Client: The target is the MmcQ-like protein from Porphyromonas.

Target sequence: MNGISQIDELCRQLPYCEADAPFGPEVVTYRLSRRIFALLWLEHDPGMVSLKVNPDLIEPLLDRHSDLQPAFHLNKKHWIQLELPTSESEEWIARLLRHSYAQVWRKLPKVQQRLLPLGIEIYNQAQNEQDLL

Starting antibody Fv: VH: QITLKESGPTLVKPTQTLTLTCTVSGFSLEDYIINWIRQPPGKALEWLGVIILPELTLYNAAFMSRLTITKDNSKNQVVLTMNNMDPVDTATYYCARNDDEIGRNYFAYWGQGTLVTVSS VL: DIQMTQSPSSLSASVGDRVTITCKASQDIYDWLAWYQQKPGKAPKLLIYDASSRFTGVPDRFSGSGYGTDFTFTISSLQPEDIATYFCQQVSFKSTTFGQGTKLEIK

Consultant: Every structure and binding effect here is a computed prediction, not an experimental measurement.

Client: Numbering sequentially along each chain, the first step pairs VH L56Q in CDR-H2 with VL F93R in CDR-L3. What happens?

Consultant: Predicted affinity decreases. Both mutations replace a hydrophobic side chain with a polar one, but neither this variant nor the starting design has a reliable modelled pose, so contacts cannot explain the loss. The starting design remains the parent sequence, the best so far and the base for the next mutation.

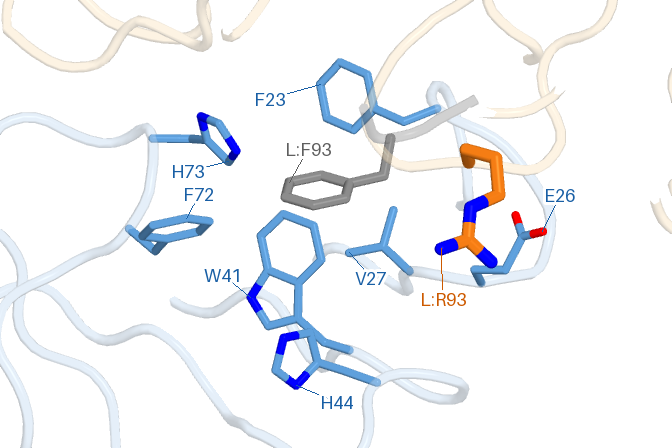
VL F93R, with the old side chain in gray, the new one in orange, and target residues including F23, E26 and W41 in blue. Dashes in these pictures mark polar contacts in a single prediction; only those that persist from model to model count as bonds in the text.

Client: What about VH E55D, in CDR-H2?

Consultant: Predicted affinity is essentially unchanged. Aspartate keeps the negative charge on a side chain one carbon shorter. The binder's placement is still uncertain, and the mutation is not kept.

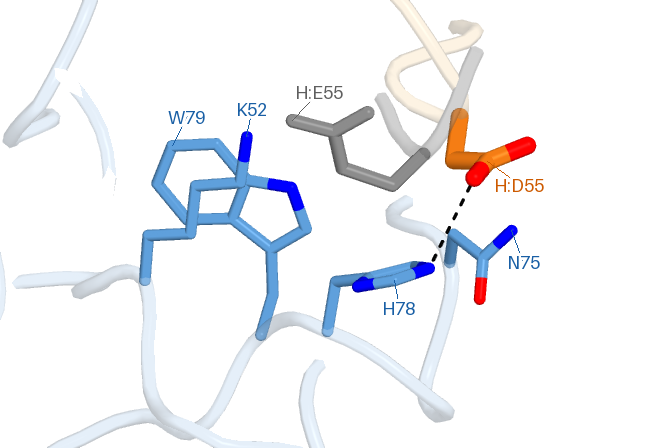
VH E55D with target K52, N75, H78 and W79.

Client: And VL F93K on its own?

Consultant: It decreases predicted affinity. There is again no dependable pose to interpret, though the result suggests that a flexible, positive side chain is a poor substitute for this aromatic ring. VL F93 stays.

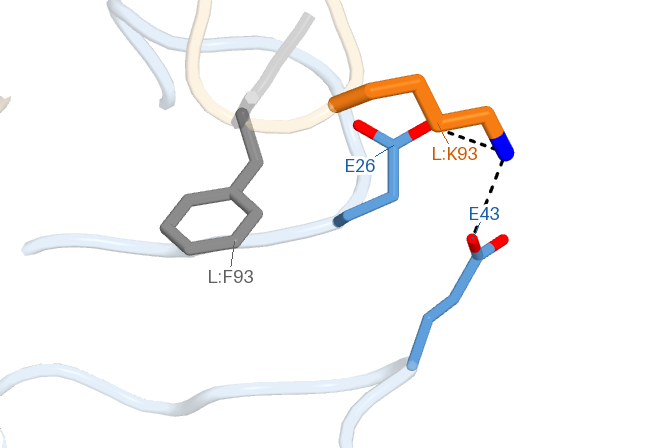
VL F93K with target E26 and E43, the old binder overlaid on the new pose.

Client: What does VH I33E do in CDR-H1?

Consultant: Predicted affinity increases, and the complex now has a credible pose. VH E33 forms a salt bridge with target R31 and rests against target F23. Glutamate probably suits this spot because its carbon stem can touch the ring while its charged tip pairs with arginine, which isoleucine cannot do. The mutation enters the parent sequence.

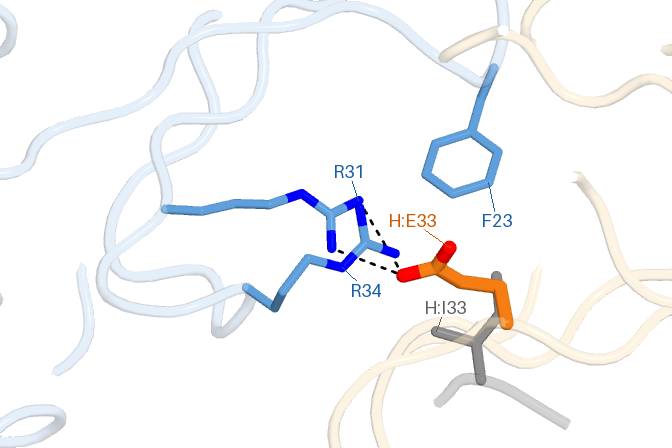
VH I33E with target F23, R31 and R34.

Client: How does VL F93Y fare on that background?

Consultant: This step decreases predicted affinity. In the parent sequence, VL F93 lies against target E26, V27 and W41, with a hydrogen bond between its backbone and that of target F23, and another from its backbone to target E26. With tyrosine, the pose becomes uncertain. The only addition is a hydroxyl, so the site may lack room or a partner for it. Phenylalanine is retained.

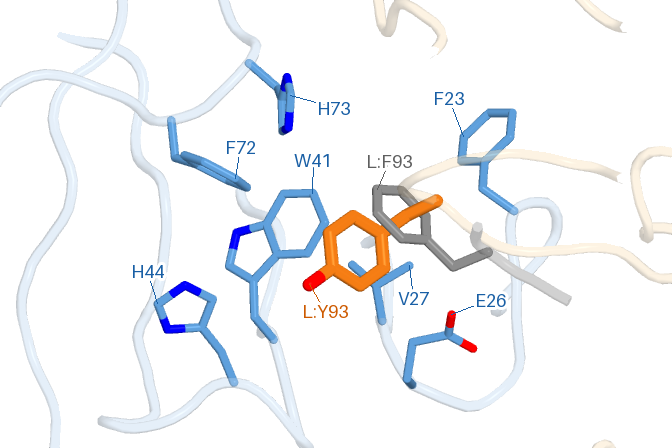
VL F93Y with target residues including F23, E26, V27 and W41.

Client: Next come VH E55W and VH L58I together, both in CDR-H2. What is the result?

Consultant: Predicted affinity decreases with the pair. Beforehand, VH E55 touches target N75 and hydrogen bonds to target W79, while VH L58 contacts target F23. Afterward, the binder cannot be placed reliably. A bulky indole replacing an acid could be responsible, as could isoleucine's branching close to the backbone. This step cannot separate them, and neither is kept.

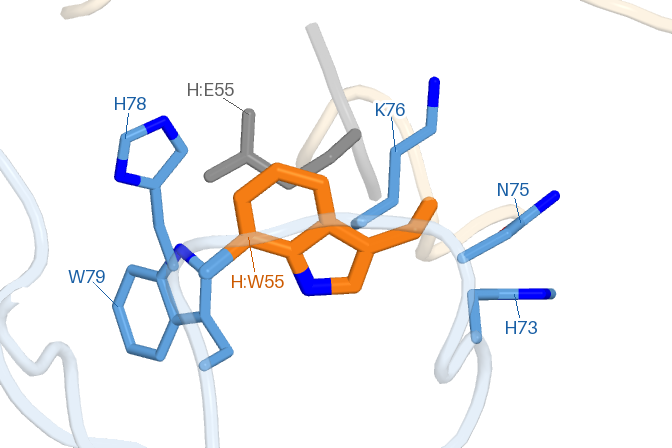
VH E55W with target residues including N75, H78 and W79.

Client: What happens with VH E33R?

Consultant: Predicted affinity decreases sharply. The glutamate that bridges to target R31 and touches target F23 is gone, and no trustworthy pose remains. Arginine probably brings a positive charge up against target R31. Since glutamate outperforms both isoleucine and arginine, charge pairing looks important here, and VH E33 stays.

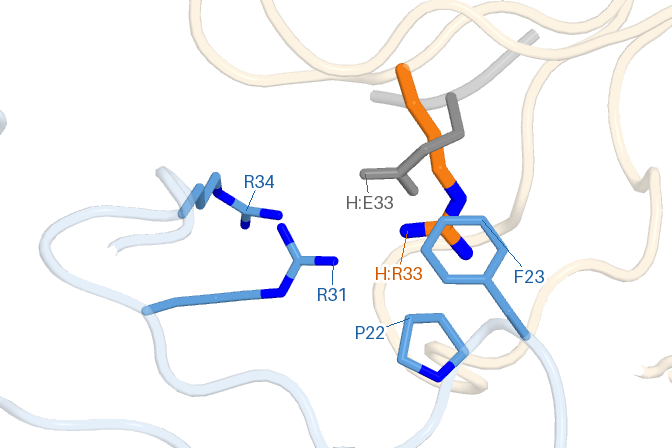
VH E33R with target P22, F23, R31 and R34.

Client: And VH L53E, in CDR-H2?

Consultant: That increases predicted affinity. Leucine leans on target W79, whereas glutamate forms a salt bridge with target K52, hydrogen bonds to the backbone of target I36 and lies along target R35. The carboxylate seems to use polar partners that leucine cannot.

Elsewhere, VH E55 gains a backbone hydrogen bond to target W79 and a salt bridge with target K107. VH M64 meets target H73, while VH E30 loses its packing against target R35. VH L53E is carried forward.

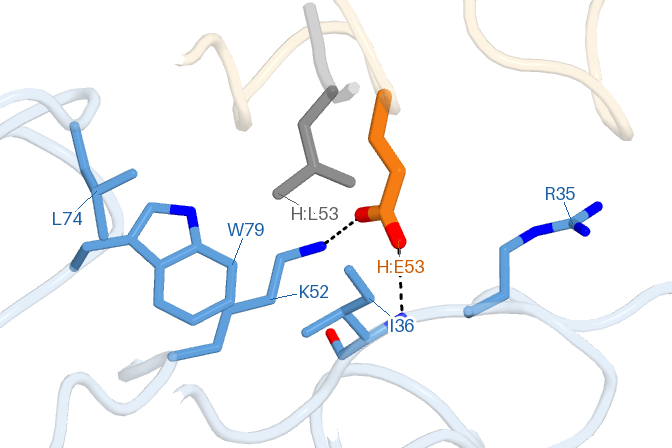
VH L53E with target R35, I36, K52, L74 and W79.

Client: What about VL Y30I, in CDR-L1?

Consultant: Predicted affinity holds about level. Tyrosine rests on target P25, while isoleucine makes no consistent contact. VH E55 also trades its salt bridge with target K107 for contact with target N75, and VH E53 stops touching target R35. The tyrosine contact appears dispensable, but the parent sequence keeps VL Y30.

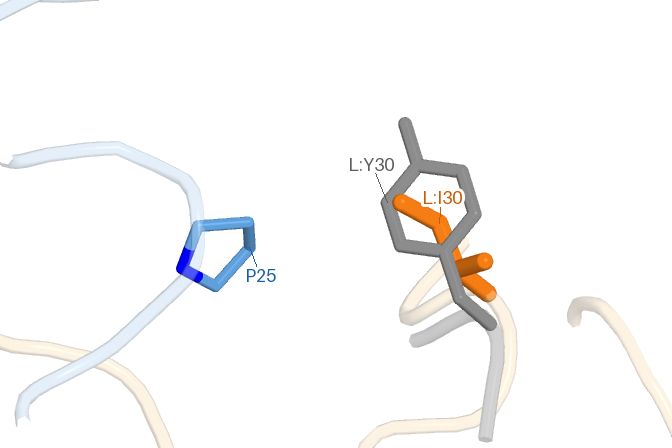
VL Y30I with target P25.

Client: In the same loop, what does VL W32F do?

Consultant: Predicted affinity increases. Both rings contact target A21, G24 and P25, so the local contacts do not explain the gain. The smaller ring may let the binder settle differently: VH Y32 now meets target R34, VH R104 meets target P22, and VH E55 meets target N75. Meanwhile, VH E55 loses salt bridges with target K52 and K107, and VH E53 loses contact with target R35. VL F32 joins the parent sequence.

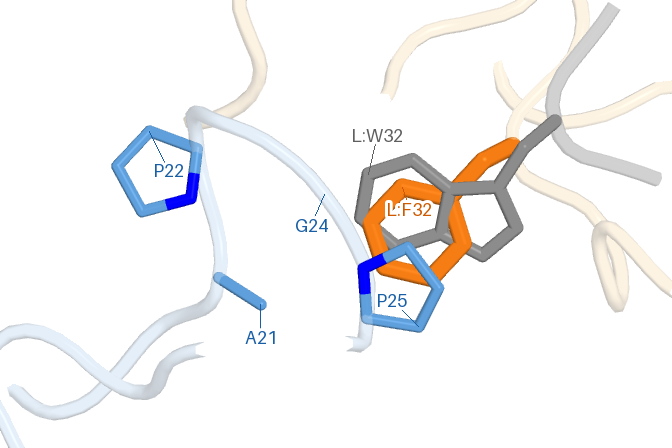
VL W32F with target A21, P22, G24 and P25.

Client: How about VH I52R in CDR-H2, combined with VL F93N?

Consultant: There is a large decrease in predicted affinity. In the parent sequence, VH I52 presses against target F23. VL F93 makes its two backbone hydrogen bonds and contacts target E26, V27, W41 and H73. The variant has no well-defined pose. Making both positions polar plausibly strips hydrophobic packing from this region, though neither mutation can be blamed alone. Both are dropped.

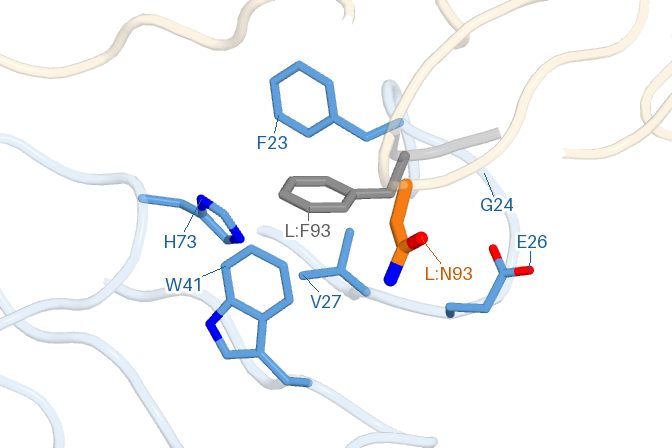
VL F93N with target residues including F23, E26, W41 and H73.

Client: Now VH E55D returns, together with VH G103K in CDR-H3. What follows?

Consultant: Together they increase predicted affinity. VH D55 keeps glutamate's contacts with target N75 and H78 but loses the backbone hydrogen bond with N75. VH G103 only grazes target D20 and P22, whereas lysine packs against D20.

A positive side chain near that acid may help, although no salt bridge is modelled. VH E55D alone makes little difference in the starting design, but that is a different background, so the credit stays with the pair. Both are kept.

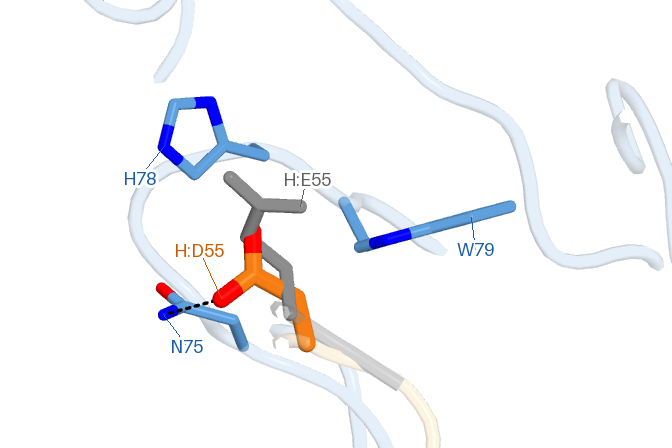
VH E55D with target N75, H78 and W79.

Client: What is the effect of VH L58F?

Consultant: An increase in predicted affinity. Leucine touches only target F23, while phenylalanine reaches both F23 and target W41. The larger, flat side chain probably covers this aromatic patch more fully. Target E26 also switches its hydrogen bond from the VL F93 backbone to VL S92. The parent sequence takes on VH F58.

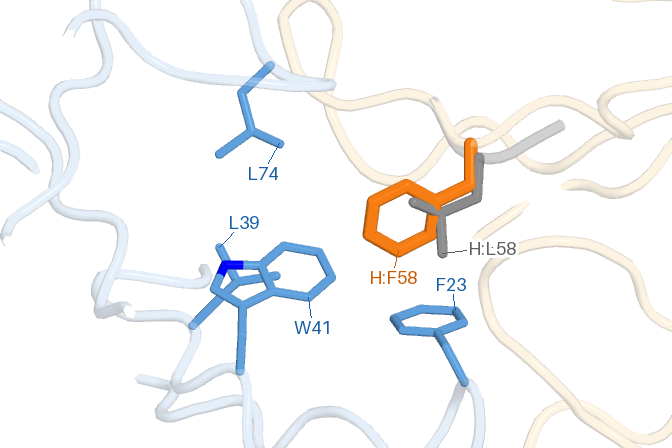
VH L58F with target F23, L39, W41 and L74.

Client: And VH L56V?

Consultant: Predicted affinity barely moves. Leucine contacts target I36, L74 and W79, and the shorter valine keeps only the last two. VH D55 gains a salt bridge with target K52, which may offset the lost contact. VH L56 stays in place.

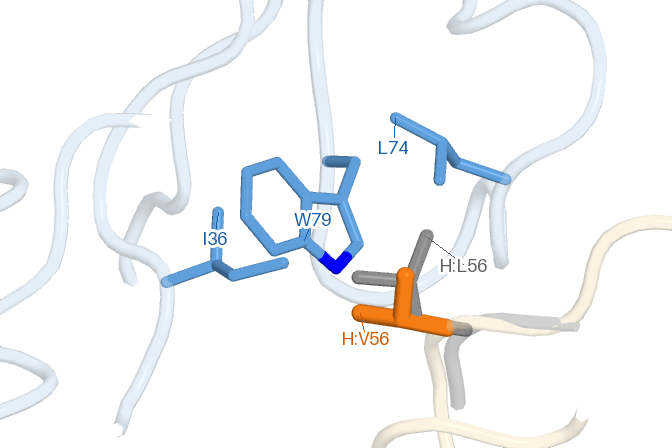
VH L56V with target I36, L74 and W79.

Client: What does VH K103L do?

Consultant: It decreases predicted affinity. Both side chains lie against target D20, so packing alone does not account for the difference. A likely reason is that lysine complements the acid's charge, while leucine puts a nonpolar group beside it. Lysine is retained.

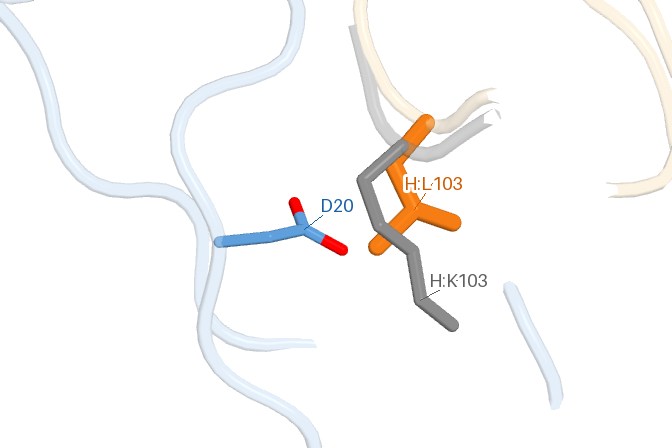
VH K103L with target D20.

Client: How does VH I52Y fare?

Consultant: Predicted affinity decreases steeply. Tyrosine keeps isoleucine's contact with target F23 and adds target I36. New salt bridges join VH E33 to target R34 and VH D55 to target K52, and VH F58 reaches target L74.

However, VH E33 and VH V50 both lose contact with target F23, and VH D31 no longer packs against target R34. The bulky ring may disrupt the close fit around target F23, at a cost the added contacts cannot repay. The mutation is not kept.

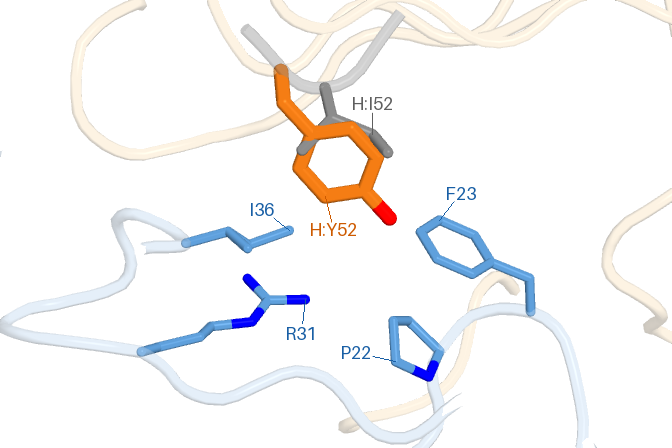
VH I52Y with target P22, F23, R31 and I36.

Client: Which design comes out best overall?

Consultant: The one carrying VH I33E, L53E, E55D, L58F and G103K, plus VL W32F. Its predicted affinity is far higher than that of the starting design, and its interface is modelled with confidence.

Final sequence: VH: QITLKESGPTLVKPTQTLTLTCTVSGFSLEDYEINWIRQPPGKALEWLGVIIEPDLTFYNAAFMSRLTITKDNSKNQVVLTMNNMDPVDTATYYCARNDDEIKRNYFAYWGQGTLVTVSS VL: DIQMTQSPSSLSASVGDRVTITCKASQDIYDFLAWYQQKPGKAPKLLIYDASSRFTGVPDRFSGSGYGTDFTFTISSLQPEDIATYFCQQVSFKSTTFGQGTKLEIK

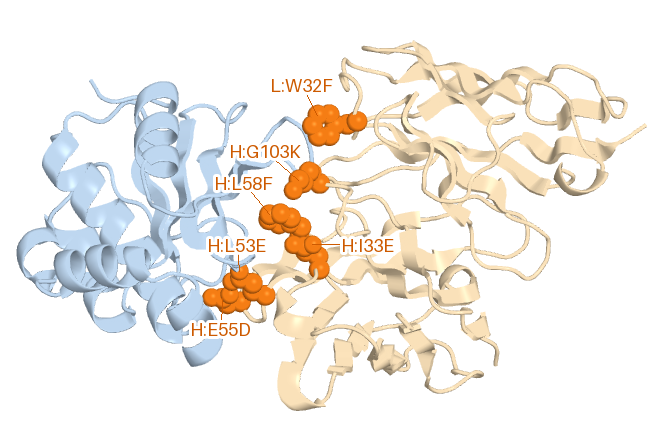
The whole final complex, with the target in pale blue, the binder in pale orange and the side chains that differ from the start as orange spheres.

Client: So what does this target want from a binder?

Consultant: The predictions favor a close, largely hydrophobic fit around target F23, supplied by VH E33, V50, I52, F58 and N105, along with VL V91. Phenylalanine is preferred at VH 58 and VL 93, which both reach target W41, and at VL 32, against target A21, G24 and P25. Backbone hydrogen bonds from VH N105 to target P22 and from VL F93 to target F23 hold the same loop.

Around that core, they favor complementary charges. VH E33 pairs with target R31, VH E53 with target K52, and VH E30 and D31 with target R35, while VH K103 sits by target D20. There is more latitude at VH 56, where leucine and valine score alike, and at VL 30, where tyrosine and isoleucine do.

The predictions argue most strongly against arginine at VH 33 and a bulky ring at VH 52. They also disfavor leucine at VH 103 and polar replacements for VL F93, even one as similar as tyrosine.